User: The target is a HEPN domain-containing protein from Spirosomataceae.

Target sequence: MEDQSENYKEEEIAYRVVRAAETLREAKALIAIEGWNGSANRLYYAAYYMVVALMIREGIKISSHDGAKHMLGLHFVETGRLDVRYSKIYGHLFNARQSGDYGTFIQYTPERILPLLEETEEFIAAIEQLLTN

Starting nanobody: QVQLQESGGGLVQAGGSLRLSCAASGSSLIFYDAGWYRQAPGKEREFVATIDGLGSTDYADSVKGRFTISRDNAKNTVYLQMNSLKPEDTAVYYCAVESVLGLPSREDYTYWGQGTQVTVSS

A model of the two together, with the target as the first chain:
Amino acid sequence: MEDQSENYKEEEIAYRVVRAAETLREAKALIAIEGWNGSANRLYYAAYYMVVALMIREGIKISSHDGAKHMLGLHFVETGRLDVRYSKIYGHLFNARQSGDYGTFIQYTPERILPLLEETEEFIAAIEQLLTN
Amino acid sequence: QVQLQESGGGLVQAGGSLRLSCAASGSSLIFYDAGWYRQAPGKEREFVATIDGLGSTDYADSVKGRFTISRDNAKNTVYLQMNSLKPEDTAVYYCAVESVLGLPSREDYTYWGQGTQVTVSS
Repeated sequence: MEDQSENYKEEEIAYRVVRAAETLREAKALIAIEGWNGSANRLYYAAYYMVVALMIREGIKISSHDGAKHMLGLHFVETGRLDVRYSKIYGHLFNARQSGDYGTFIQYTPERILPLLEETEEFIAAIEQLLTN
Repeated sequence: QVQLQESGGGLVQAGGSLRLSCAASGSSLIFYDAGWYRQAPGKEREFVATIDGLGSTDYADSVKGRFTISRDNAKNTVYLQMNSLKPEDTAVYYCAVESVLGLPSREDYTYWGQGTQVTVSS
């Protein structure tokens, strides 16, 4: 019973890591064809899947993107387990996921996306490190 | 950095069975695809079996139906069940893992164990 529950939990975490890896590859493919706004969306989801994996490992329930962002701050940033820099990166990615509002408040260019890719990979590495503890 | 330690090798009669284990430390196997490889004296290292992070497997033709790779992510261990062993299965067996994320901040994406000897006598 306890062993089966722990195995299920580990399988759910592994699935999210695979999804993150797939989604990061999608973001890079979009970057290669200059799909800047689309790549921003994929970068968010790659990071999101890693956050979901972390929440599953910690037993923290989330049911929304806002919830995931909130719980990351509450349980990891405020406790010092995750540097605040990474909360800032996640915030930028969180905003990137929204469908375009024709109001043009978010317009992604290579000058914005290429540094964001680097930051996303750093964020994912930081979550990976937390998951190995 | 992932460290891999194989165990379970040894001497066995043809037709017998062995179960190899590969215990990982330093990281979680949820971040890796895993595999078994073998090298007989004087030969190149050859693919035996792989298992991805979701449990999908692949095998060399020479071992299909006789060997089964499995993983237990909660125990951070990969296994190779070897049945119906033949003298030509005699080799050093290596566990290897490959990162599924492929992050540029990592120095290496692939890690190898030190190997365990399997000897099948006729």

All structures and binding effects here are computed estimates, not measurements.

Would Leu101Met be a step backward for this binder?

Expert: No, the prediction is more like standing still, so the starting design remains the reference. In CDR3, Leu101 rests against the target's Val17, Ala21 and Ile124. Methionine trades Val17 for Ala20 and Met50, apparently an even exchange of nonpolar contacts.

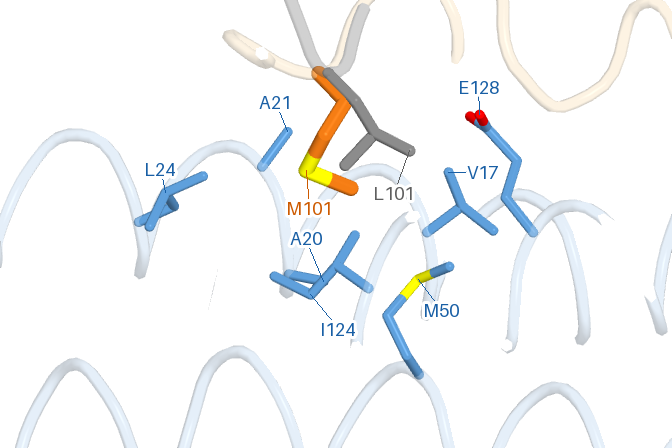
Leu101Met is shown with the old side chain gray, the new one orange, and target residues including Val17, Ala21 and Met50 blue. Throughout, dashed lines are the polar contacts of just the one model drawn; a bond that most other predictions lack is treated as absent in the text.

User: Would you keep Gly53Leu + Leu101Val or drop it?

Expert: Drop it; predicted binding suffers badly. Gly53 in CDR2 only grazes target Ala14. Leucine might crowd that spot, and valine might fall short of Leu101's partners, but the design cannot be placed reliably on the target, so neither guess can be checked.

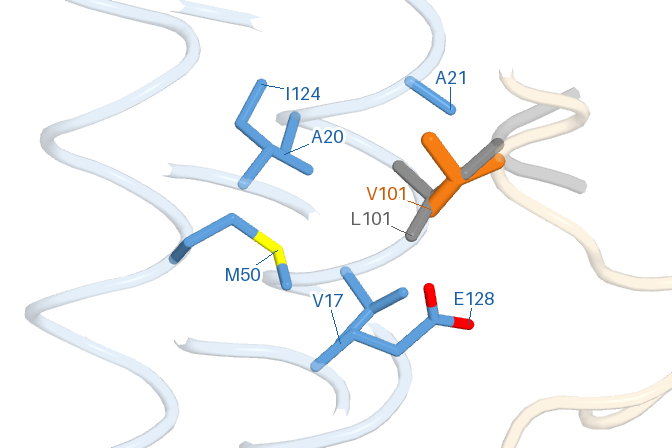
Leu101Val is shown with target Val17, Ala21 and Ile124.

User: Does Pro104Glu push affinity up or down?

Expert: Neither, the prediction suggests, and the reference stands. Pro104 in CDR3 leans on target Glu121. Glutamate keeps that contact and adds a backbone hydrogen bond to it, plus a salt bridge with target Lys28. Bringing two acidic residues together may offset those gains.

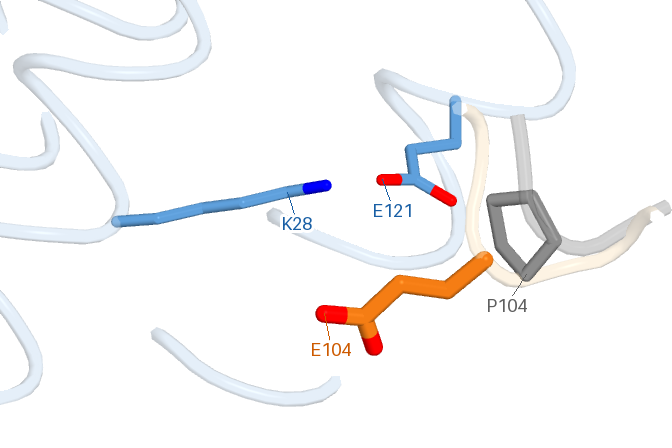
Pro104Glu is shown with target Lys28 and Glu121.

User: Does Ser27Gln + Leu54Trp outperform the reference?

Expert: No, it is predicted to underperform by a wide margin. Ser27 in CDR1 just brushes target Thr132, while Leu54 in CDR2 lies against target Tyr15 and Val18. Tryptophan may be too bulky there, but no dependable binding arrangement emerges, and neither swap can be singled out.

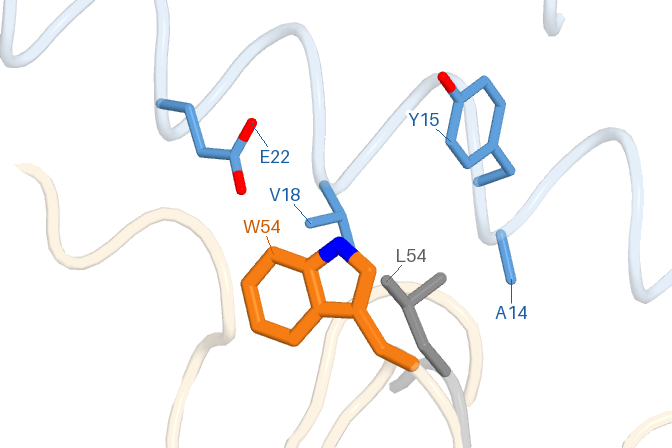
Leu54Trp is overlaid on the reference's pose beside target Ala14, Tyr15, Val18 and Glu22.

User: For Pro104Ala, what is the direction of any change in binding?

Expert: Upward: predicted binding improves, and this becomes the reference. Alanine replaces proline's packing against target Glu121 with a backbone hydrogen bond, and binder Gly102 gains a backbone bond to target Lys28. Unlike proline, alanine has a backbone NH to donate, and it may let the loop settle without the extra charge and bulk of glutamate.

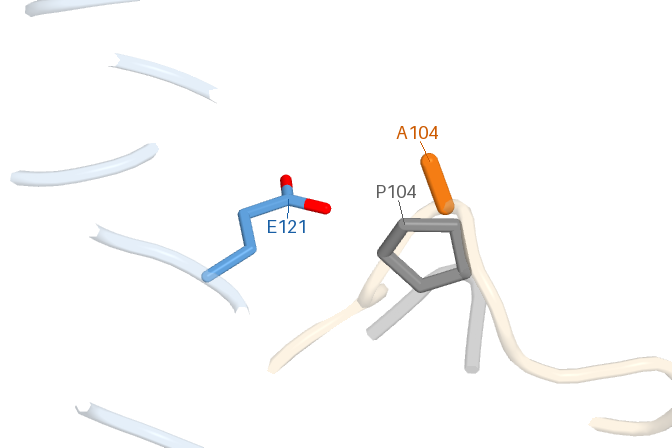
Pro104Ala is shown with target Glu121.

User: If the reference acquires Phe31Leu, which way would binding move?

Expert: Downward, by prediction, so Phe31 stays. This CDR1 ring meets target Val17, Glu128 and Leu131, and the smaller leucine misses Leu131. Binder Ile30 and Leu101 pick up contacts, but Val100 loses target Ala21 and Gly102 loses its bond to target Lys28, suggesting the effect spreads into CDR3.

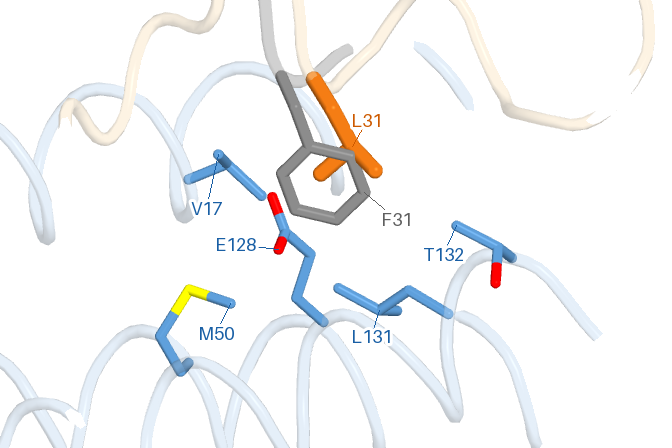
Phe31Leu is shown with target Val17, Glu128 and Leu131.

User: Would Ala104Tyr be a step backward?

Expert: Yes, modelled binding worsens sharply, and Ala104 stays. Tyrosine retains the backbone bond to target Glu121 and adds packing against target Lys28, Leu117 and Glu121. Those contacts don't explain the loss; perhaps the loop accommodates a large ring poorly.

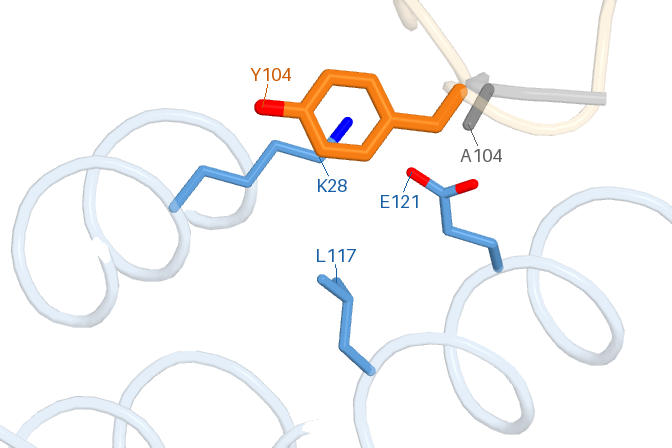
Ala104Tyr is shown with target Lys28, Leu117 and Glu121.

User: Would you keep Ile30Val + Gly53Ala or drop it?

Expert: Keep it as the new reference; predicted binding improves. In CDR1, Ile30 touches target Ala14 and Val17, whereas the shorter valine touches Ile13 and Ala14. Ala53, like glycine, only skims target Ala14 and Val18, while neighboring Leu54 exchanges target Tyr15 for Ala14. The loops may sit more comfortably on this helix, though either swap could be responsible.

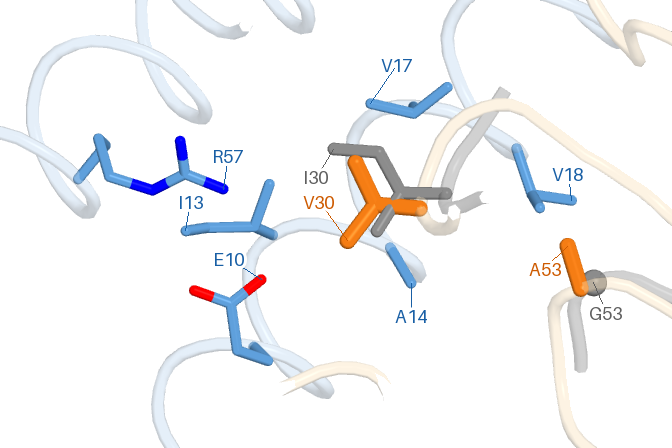
Ile30Val + Gly53Ala is shown with target Ile13, Ala14, Val17 and Val18.

User: Does Ser27Thr + Arg106Lys raise or lower affinity?

Expert: Neither is expected, so the reference is unchanged. Threonine, like serine, hardly reaches target Thr132. In CDR3, lysine preserves arginine's salt bridge with target Glu128, suggesting that either positive side chain serves. Binder Leu54 also regains target Tyr15.

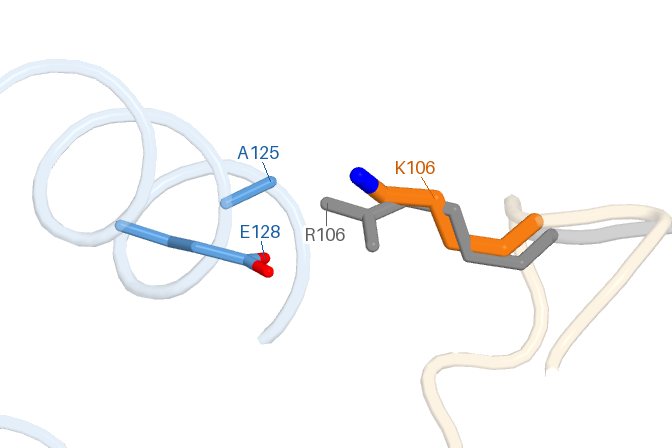
Arg106Lys is shown with target Ala125 and Glu128.

User: Is it fair to say Val100Met + Ala104Val outperforms the reference?

Expert: No, its computed binding is far weaker. Val100 in CDR3 sits on target Ala21, but the longer methionine lies on Val17 and Val18 instead. Val104 keeps the backbone bond to target Glu121 and also presses against it. Leaving Ala21 or adding a branched side chain at 104 could be costly; the pair doesn't separate them.

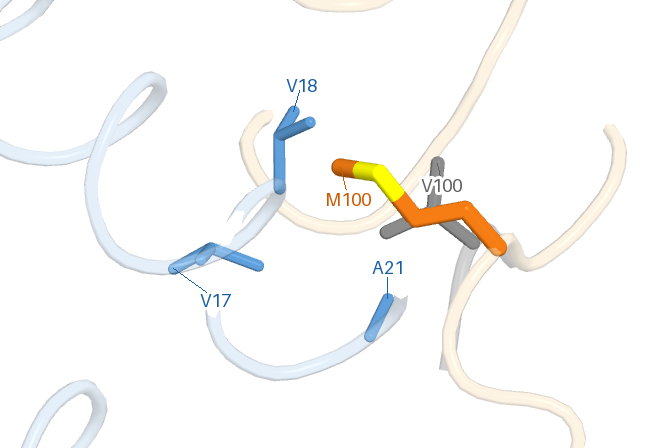
Val100Met is shown with target Val17, Val18 and Ala21.

User: For Phe31Met, which way does binding change, if at all?

Expert: Downward: predicted binding deteriorates, and Phe31 is retained. Methionine reaches the same target residues, Val17, Glu128 and Leu131. Binder Leu101 gains target Val17, but Val100 loses target Ala21, as it does with Phe31Leu. A flat, rigid ring probably fills this site better than either nonaromatic chain.

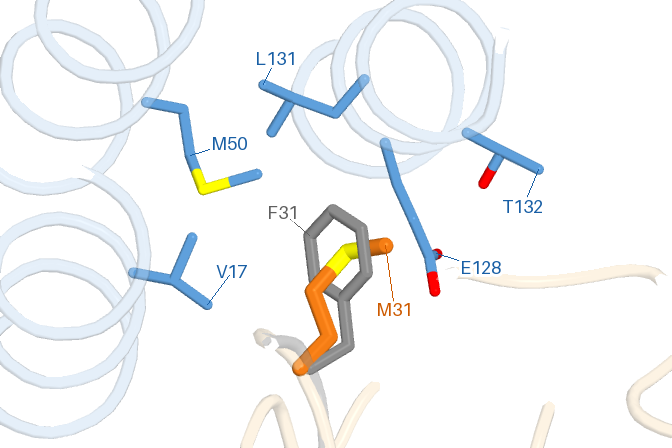
Phe31Met is shown with target Val17, Glu128 and Leu131.

User: Suppose the reference acquires Leu101Ile + Gly102Lys. Where would binding move?

Expert: Upward, the prediction says, making this the reference. Ile101 keeps leucine's contacts with target Ala21 and Ile124, leaves charged Glu128, and adds Val17 and Met50, plausibly better company for a hydrophobic side chain. Gly102 scarcely touches target Lys28 in the outgoing reference, whereas Lys102 makes a backbone hydrogen bond to it. Binder Leu103 loses target Ile124. Neither swap can take sole credit.

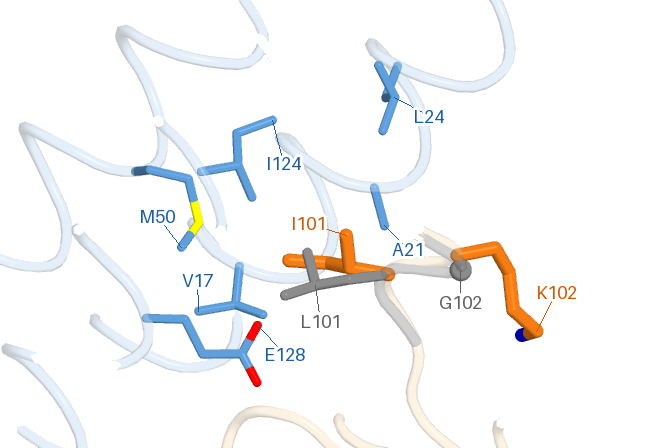
Leu101Ile + Gly102Lys is shown with target Val17, Ala21, Met50 and Ile124.

User: Would Lys102Gly + Ala104Pro set the binder back?

Expert: Yes, expected binding falls steeply. Glycine still makes the backbone bond to target Lys28, but proline replaces the bond to target Glu121 with simple packing, and binder Val100 loses target Ala21. That fits the earlier preference for alanine over proline, although glycine's flexibility may contribute.

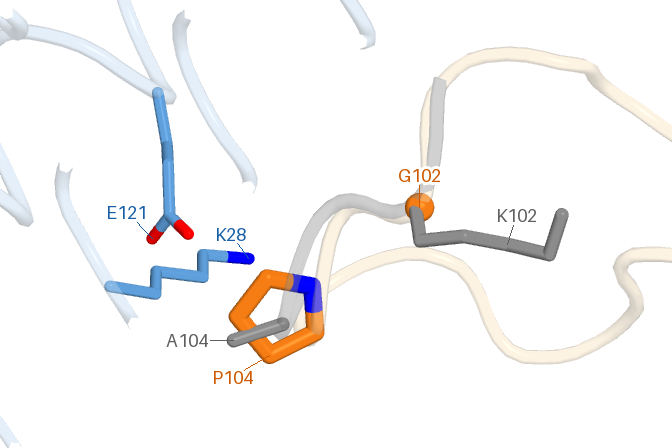
Lys102Gly + Ala104Pro is shown with target Lys28 and Glu121.

User: Is Ser28Asp + Leu54Met one to keep or drop?

Expert: Drop it; modelled binding suffers. Ser28 in CDR1 lightly touches target Glu10, Arg57 and Thr132. Aspartate forms a salt bridge with Arg57 but puts its negative charge near Glu10. Met54 holds target Tyr15 and Val18 while losing Ala14. Repulsion, lost packing or both may outweigh the new bridge.

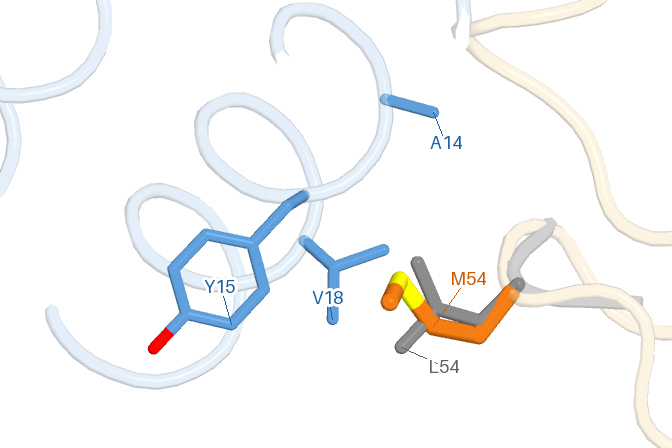
Leu54Met is shown with target Ala14, Tyr15 and Val18.

User: In your view, does Ile101Leu + Ala104Ser push affinity up or down?

Expert: Far down, according to the prediction, so the reference holds. Leucine keeps isoleucine's partners and adds target Glu128, but serine loses the bond to target Glu121 and finds no stable contact. Binder Lys102 loses its bond to target Lys28, Val100 shifts from target Ala21 to Val17, and framework Asn73 leaves target Glu10. New contacts from binder Val30 to Glu10 and Ser99 to Glu128 apparently don't compensate. Either swap may have unsettled CDR3.

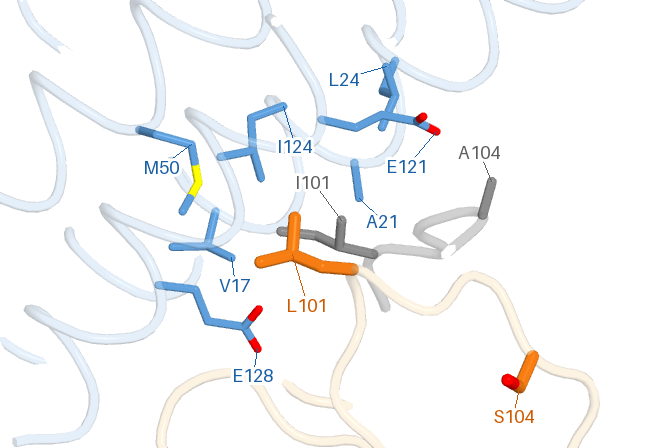
Ile101Leu + Ala104Ser is shown with target Val17, Ala21, Glu121 and Glu128.

User: Which design comes out best overall?

Expert: The one carrying Ile30Val + Gly53Ala + Leu101Ile + Gly102Lys + Pro104Ala. It is predicted to bind far better than the start, with a confidently modelled interface.

Its sequence: QVQLQESGGGLVQAGGSLRLSCAASGSSLVFYDAGWYRQAPGKEREFVATIDALGSTDYADSVKGRFTISRDNAKNTVYLQMNSLKPEDTAVYYCAVESVIKLASREDYTYWGQGTQVTVSS

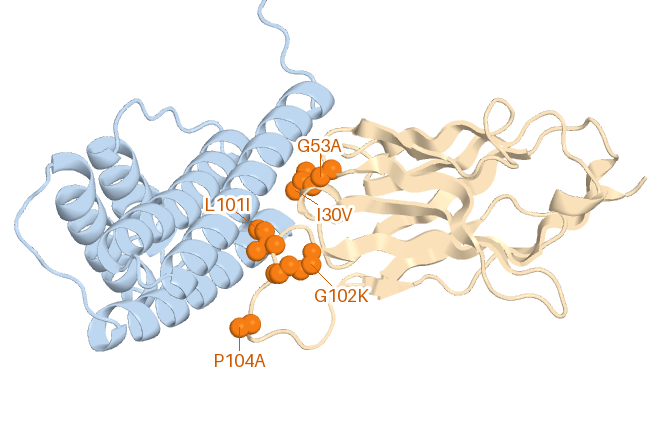
The final complex shows the target in pale blue and the binder in pale orange, with side chains that differ from the start as orange spheres.

User: What does this target want from a binder?

Expert: The predictions favor well-fitted nonpolar side chains along its helices. Binder Phe31 covers target Val17, Glu128, Leu131 and Thr132, and does better than leucine or methionine. Binder Val100 and Ile101 meet target Ala21, with Ile101 extending to Val17, Met50 and Ile124. Binder Val30 and Leu54 flank target Ala14, with a small residue at 53.

Further along CDR3, they favor backbone hydrogen bonds from Lys102 to target Lys28 and from Ala104 to target Glu121, Leu103 against target Glu121 and Ala125, and arginine or lysine at 106 facing target Glu128.

They argue against proline, glutamate and especially tyrosine in place of binder Ala104. Valine or serine there, bulk at 53 or 54, methionine at 54 or 100, and aspartate at 28 are also suspect, though seen only in paired swaps. Extra contacts alone do not ensure better predicted binding.